# Minibinder mutations against ribosomal RNA large subunit methyltransferase H

The binder covered a patch of helices and loops on bacterial ribosomal RNA large subunit methyltransferase H, where methionines and aromatic side chains lay among charged residues and a C-terminal pair of histidines. Structures and outcomes alike were computed, and no binding was measured.

Target sequence: MFRIKLLWVGKTKETFLQEGILHYQKKLRSYLRLNCEEVHSSPHKKGGRNDSLREETQKILQRVDSAEQTIFLDEQGKGLSSKEFAAFLEQQMNSGISSMTFVIGGAYGFQQDLIPDSAKKIRLSEMTMNHQMIRIMFLEQLYRAFTIIRGESYHH

Starting 93-residue minibinder: MSDEELQKLREEIKEVLEELAELARKKDNKDKAFQEFVAFMELLFKFVYKKFGGDKEKISEFADKAEDILISAYKNGKSPEEAIEELDKIIKS

Computed backbone of the complex, before any changes:
């Protein structure tokens, strides 16, 4: 079964969002093996945003396998519609790739100079930096993409 | 950015919020409720991005406040009018 690792920064604090994540994990179980992992990051008040962002990005990079395709969810990435995202996923699965990693950054995204030039960046919406909300929004987009791939009805 | 575009987005936001409130009252379709929640957030981010012109600090601050308002309204069954009034307050600031 195709495997997706989804990495994000920090804990999901709100119970409603935790329930949403579990709900989508259950719905996605028939399409793929989904593993959601949290990268821990402590806010650094010394040095400000740049030090916190660099540290977060470094921790993320320690958790990705350089031999696997890694996709960064980034506002500077290529904008994809739900249909285009479904086509992208289908192309990867048909090419013989058995796993992918998706990464959601913290509130301010990623330290861009640490991201390899060879890494792919995509954007699935005009979302800004609420990193907890993006987790559910991505999972909904992922579910939508698999319903498109399977030719199934999607309820709006 | 035109005031017409902002007003149209506000009306779309109200429509999705009304649907979400109805789903919360019925408590009979979590799948649709999470879908409407996502749709609401997508519309809200589009509105906020157009209003603040890409000012990431203002957009992030608004998104955090809007998330809190929306989650509280969903959990407590607040009327769409109450939630919209709260959102309007932070839009005007």
């Amino acid at each position: 079964m195709f495997r997706i690792k989804l990495l994000w920064v920090g804990k999901t604090k709100e119970t409603f969002l935790q329930e949403g994540i579990l709900h989508y994990q259950k719905k996605l179980r028939s399409y793929l093996r989904l593993n959601c992992e949290e990268v821990h990051s402590s806010p650094h008040k010394k040095g400000g945003r740049n030090d916190s962002l660099r540290e977060e990005t470094q921790k993320i990079l320690q958790r990705v396998d350089s031999a696997e395709q890694t996709i960064f969810l980034d506002e500077q990435g290529k904008g994809l519609s739900s249909k285009e995202f479904a086509a992208f996923l289908e192309q990867q699965m048909n090419s013989g790739i058995s796993s992918m990693t998706f990464v959601i950054g913290g509130a301010y995204g990623f330290q861009q100079d640490l991201i390899p030039d060879s890494a792919k960046k995509i954007r699935l919406s005009e979302m800004t930096m609420n990193h907890q909300m993006i987790r559910i929004m991505f999972l909904e987009q992922l579910y939508r993409a698999f319903t498109i791939i399977r030719g199934e009805s999607y309820h709006h | 950015m035109s005031d017409e575009e902002l007003q149209k987005l506000r009306e779309e936001i109200k429509e999705v919020l009304e649907e979400l409130a109805e789903l919360a009252r019925k408590k009979d379709n979590k799948d649709k409720a999470f879908q409407e929640f996502v749709a609401f957030m997508e519309l809200l981010f589009k509105f906020v991005y157009k209003k603040f012109g890409g000012d990431k600090e203002k957009i992030s601050e608004f998104a955090d406040k809007a998330e809190d308002i929306l989650i509280s309204a969903y959990k407590n069954g607040k009327s769409p009018e109450e939630a919209i009034e709260e959102l309007d307050k932070i839009i005007k600031s």

In the starting model, binder helix 2 laid F34 against target F16, E19, G20, H23 and Y24, while its F37, V38, M41 and F45 covered the area around target M133 and M137. Helix 3 added contacts around target F16 and M133. Each variant was made from, and compared with, the current lead, meaning the best design up to that point.

## K30S/K32A

K30S/K32A gave a large predicted loss. The two helix 2 lysines had only brushed the target, K30 at its E19 and H23 and K32 at its H156, yet the variant could not be placed with confidence. Such light contacts did not explain the result.

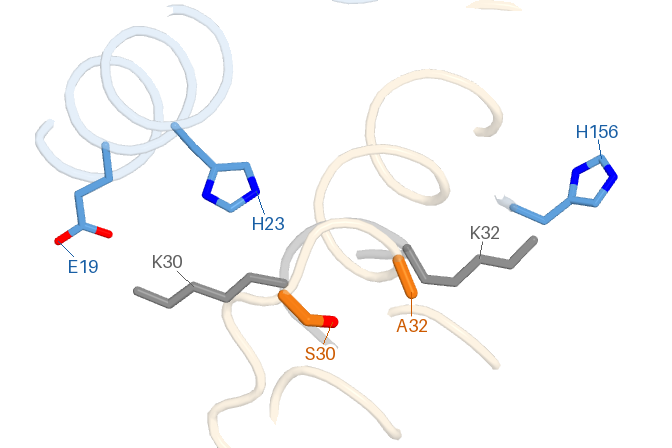
K30S/K32A with target E19, H23 and H156, showing old side chains in gray, new ones in orange and target residues in blue. The close-ups each come from a single predicted structure, whose polar contacts are dashed; the text goes by what most predictions agree on, which may be fewer bonds.

## K30L/E61Q

K30L/E61Q brought a predicted gain and became the current lead. L30 grazed target H23, and helix 3 position 61 had no lasting contact before or after. Binder A63 and E67 newly met target H131. Leucine may have favored the helix, but the two mutations were not tested separately.

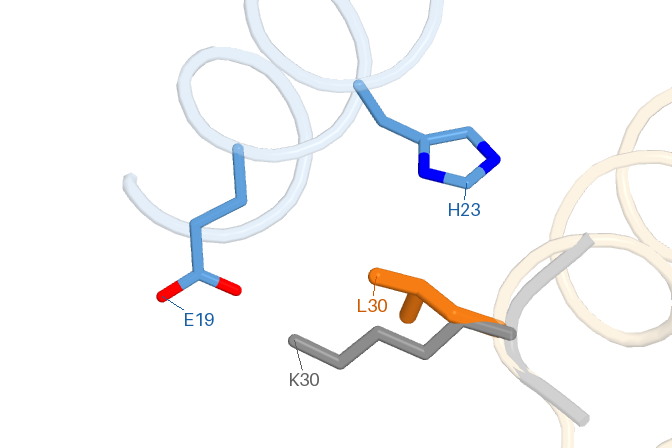
K30L beside target E19 and H23.

## V38W

V38W led to a large predicted loss. Midway along helix 2, valine had rested against target I136, M137 and E140. With tryptophan no reliable complex emerged, suggesting that the ring was too bulky for this spot.

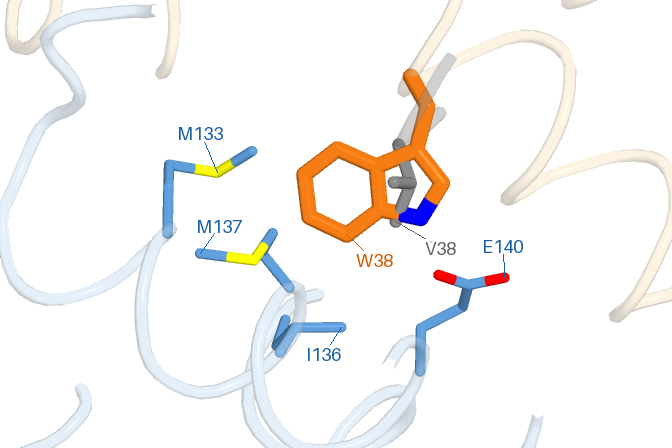
V38W with target M133, I136, M137 and E140.

## L30H

A large predicted loss followed L30H. Leucine had only skimmed target H23, but histidine left the binder's placement uncertain. Its greater polarity or weaker helix preference may have mattered.

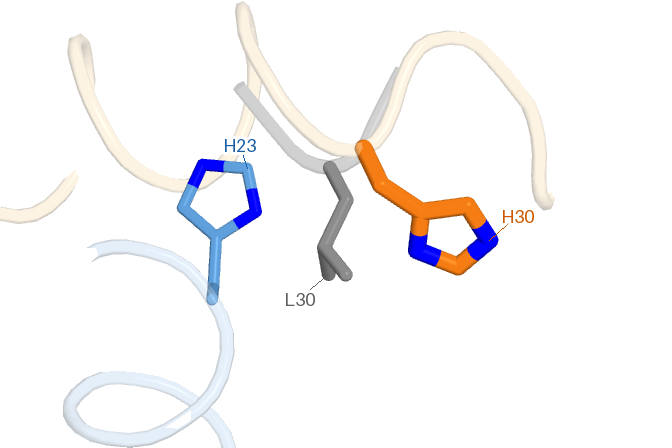
L30H next to target H23.

## Q35S/V38W/D64N

Q35S/V38W/D64N came out as a large predicted loss. Binder Q35 had hydrogen-bonded to the backbone of target H155 and touched H156, while helix 3 D64 had hydrogen-bonded to target H131. The variant found no dependable fit, as had happened with V38W alone.

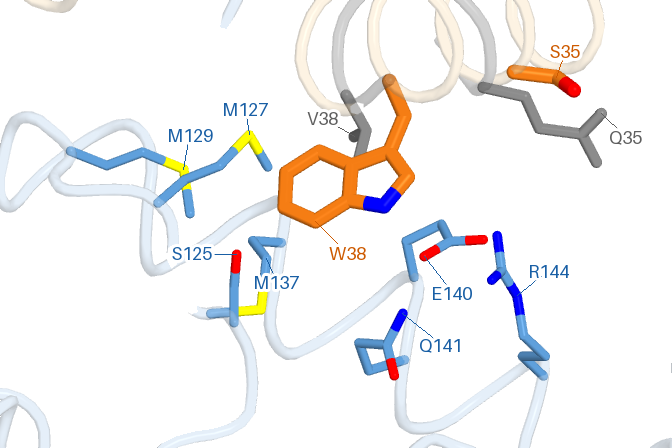
V38W and Q35S with target residues including M137, E140, Q141 and R144.

## V38W/F45A/I59K

For V38W/F45A/I59K, the result was a predicted loss. W38 kept valine's partners and added target M129, A45 met target M127 instead of M129 and M137, and K59 made a new hydrogen bond to the backbone of target E126. The binder shifted, separating its F34, F37 and M41 from target H23, F16 and M133, respectively. The new contacts apparently did not repay that disruption.

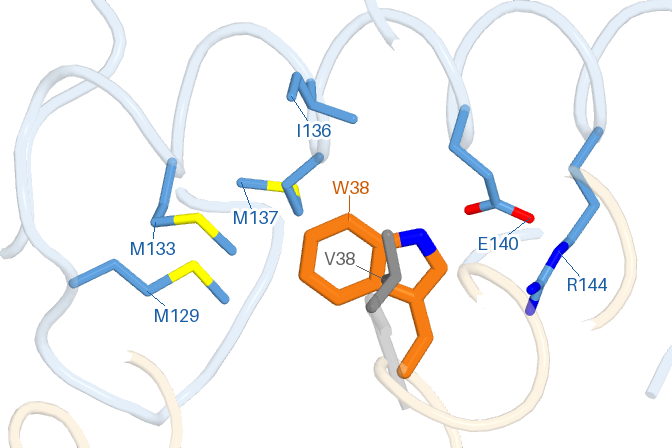
V38W among target M129, M133, I136, M137, E140 and R144.

## F62I

F62I produced a predicted gain and was carried forward. Neither side chain at this helix 3 position steadily engaged the target, and binder F45 and E57 lost contact with target M129 and R49, respectively. The contacts offered no explanation, though the smaller side chain may have suited the binder's own fold.

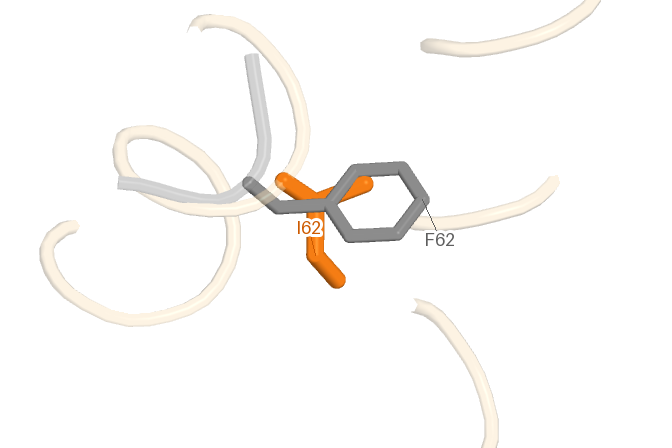
F62I, with no target residue close enough to draw.

## F45H

F45H caused a large predicted loss. On helix 2, phenylalanine had leaned on target M137, whereas histidine met target M127. Binder E67 gained a hydrogen bond to target N130, but binder D64 lost its bond to target H131 and binder V38 left target I136. A polar ring probably suited these methionines poorly.

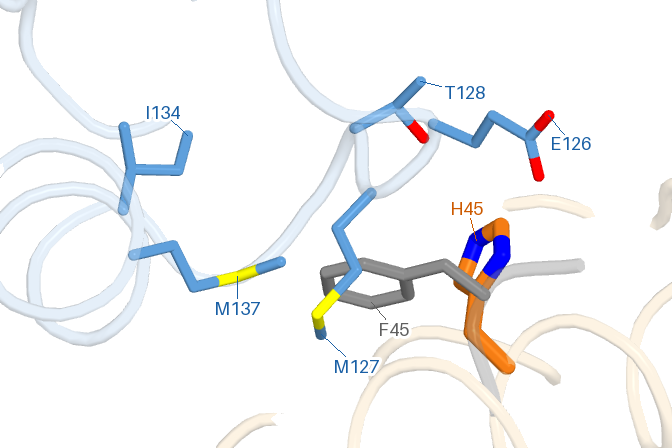
F45H with target E126, M127, T128, I134 and M137.

## A63N

With A63N came a large predicted loss. The helix 3 alanine had sat against target H131. Asparagine instead hydrogen-bonded to the backbone of target T128, and binder D64 lost its bond to target H131. The larger, polar side chain may have disturbed a close fit.

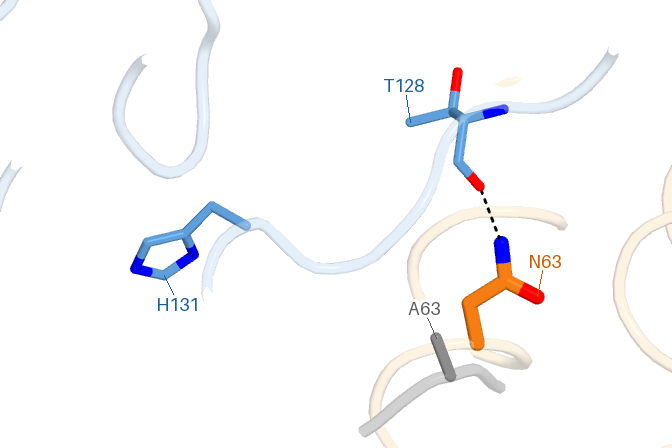
A63N near target T128 and H131.

## D31N

D31N resulted in a predicted loss. Early in helix 2, aspartate had hydrogen-bonded to target H23 and formed a salt bridge with target K27. Asparagine hydrogen-bonded to both but lacked the charge, which seemed useful in this arrangement.

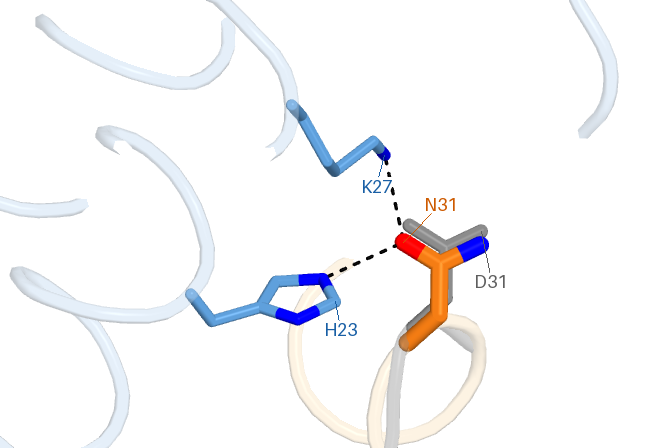
D31N with target H23 and K27.

## F34K/F45Y

F34K/F45Y showed a large predicted loss. Binder F34 had nestled among five target residues, including F16 and Y24, and binder F45 had touched target M137. No trustworthy placement remained. Burying a lysine in that largely nonpolar site was a likely cause, although the tyrosine could have contributed.

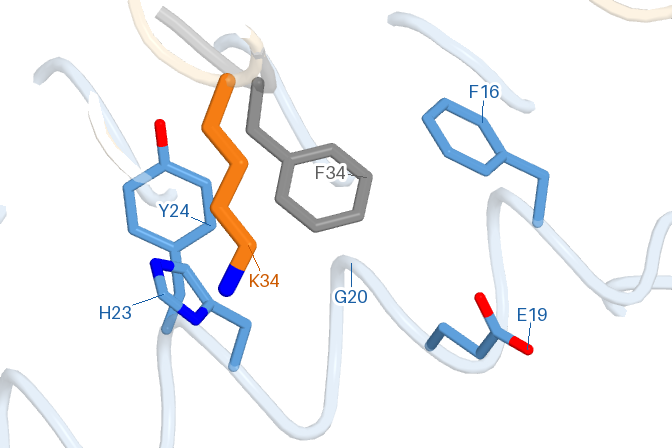
F34K laid onto the earlier design's pose, with target F16, E19, G20, H23 and Y24.

## A21V/D31H/Y74H

A predicted gain made A21V/D31H/Y74H the current lead. Position 21 in helix 1 stayed off the target, H31 touched target H23 but gave up the salt bridge, and H74 kept tyrosine's contact with target F16. The binder moved, bringing its L30, F34 and M41 against target E19, L17 and M129, respectively, while some other contacts lapsed. The new seating may have offset the lost charge, but no single mutation could be credited.

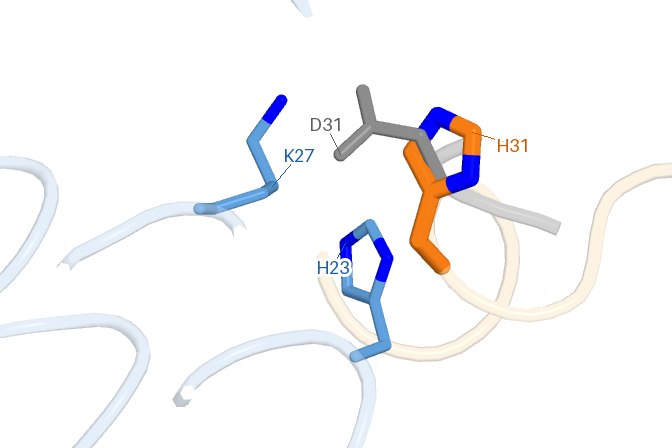
D31H beside target H23 and K27.

## V38T

V38T incurred a large predicted loss. Threonine touched target M137 and E140 just as valine had, so the contacts did not account for it. Because the two are similar in shape, the cost plausibly came from burying a hydroxyl.

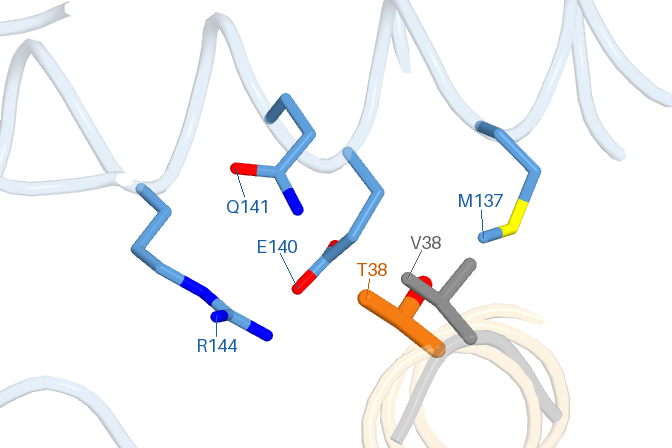
V38T with target M137, E140, Q141 and R144.

## Q35S

Q35S yielded a predicted gain and was kept. Glutamine had lain against target E140 and H156, whereas serine hydrogen-bonded to target Y154 and H156. Binder H31 traded target H23 for H156, and binder L30 picked up target H23. The short polar side chain appeared to suit the target's C-terminal loop, a benefit not evident alongside V38W/D64N in an earlier lead.

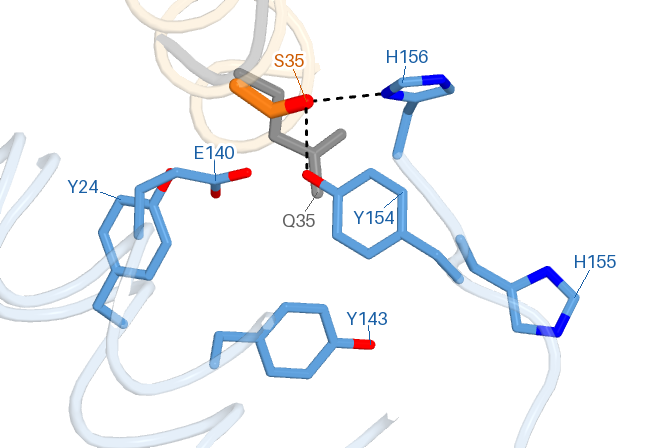
Q35S with target residues including E140, Y154, H155 and H156.

## N29E

The outcome of N29E was a large predicted loss. This loop position held no steady contact in either form, but binder L30 lost target H23, and binder H31 lost target Y24 and K27. The mutation may have unsettled the start of helix 2.

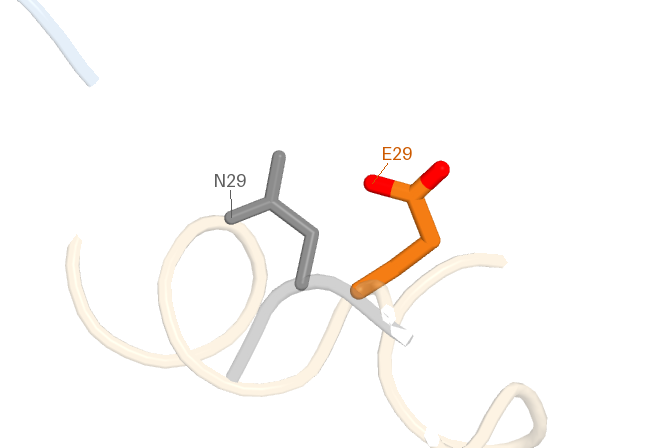
N29E, with no target residue within drawing range.

## V38W

On the current lead, V38W gave a large predicted loss. Tryptophan added target M129, M133 and I136 to valine's partners, but binder E42 lost its hydrogen bond to target Q141 and binder L30 left target H23. The ring probably won its contacts by displacing other parts of the helix.

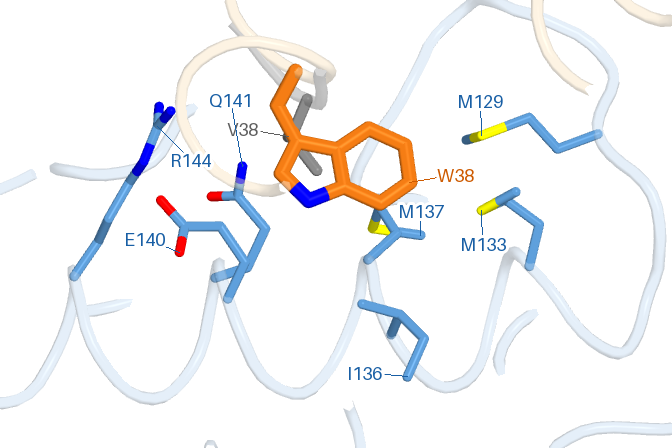
V38W with target residues including M129, M133, I136, M137, E140 and Q141.

## N29E/V38W/D64N

N29E/V38W/D64N ended in a large predicted loss. W38 reached target M129 and R144 as well as M137 and E140, while binder positions 29 and 64 remained without steady partners. Binder L30, H31 and E42 lost target H23, K27 and Q141, respectively. Both N29E and V38W had already been costly alone.

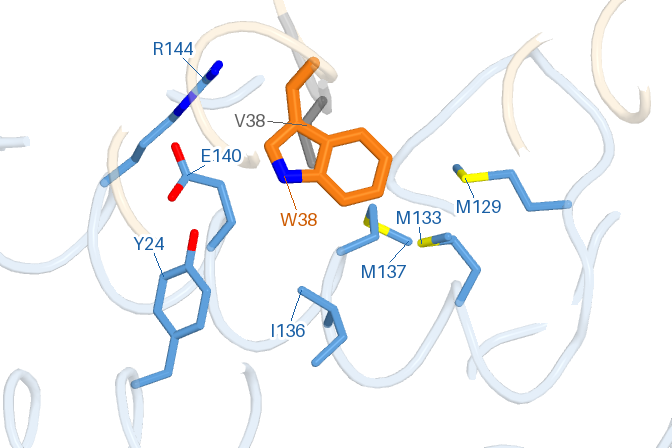
V38W with target residues including M129, M137, E140 and R144.

## I69L

I69L brought a large predicted loss. Neither isomer at this helix 3 position steadily touched the target, yet binder L30 and L70 lost target F16, and binder K32 lost target H156. Altered packing within the binder may have spread to the interface.

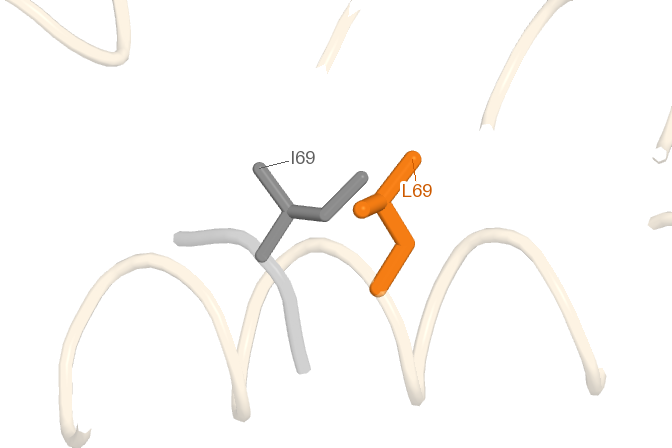
I69L, with no target residue near enough to show.

## Final design: A21V/K30L/D31H/Q35S/E61Q/F62I/Y74H

The lead established by Q35S was the best overall, with a large predicted gain over the start and a confidently modelled interface.

Final sequence: MSDEELQKLREEIKEVLEELVELARKKDNLHKAFSEFVAFMELLFKFVYKKFGGDKEKISQIADKAEDILISAHKNGKSPEEAIEELDKIIKS

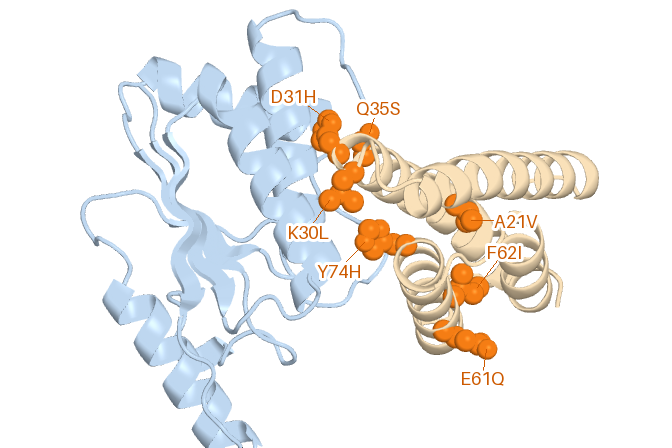
The final complex, with the target in pale blue, the binder in pale orange and side chains that differ from the start as orange spheres.

## What this target wanted from a binder

The predictions favored a nonpolar face on helix 2. Binder L30 and F34 covered the area around target F16 and G20, while binder F37, M41, L44 and F45 covered target M127, M129 and M133. Against target M137 and E140, compact, nonpolar valine at binder position 38 did much better than tryptophan or threonine.

Polar side chains suited the edges. Binder S35 hydrogen-bonded to target Y154 and H156, binder H31 lay against target Y24, K27 and Y143, and binder E42 paired with target Q141 and R144. On helix 3, small A63 met target M127, E67 hydrogen-bonded to the backbone of target N130, L70 and H74 covered target F16, and K75 formed a salt bridge with target E14. Several of these positions were never mutated, so their roles rested on modelled contacts alone.

The predictions disfavored bulk at binder position 38, the polar replacements tried alone for L30, V38, F45 and A63, and probably a charge at 34. They also favored keeping binder N29 and I69 and using isoleucine at 62, even though none of the three made steady contact with the target.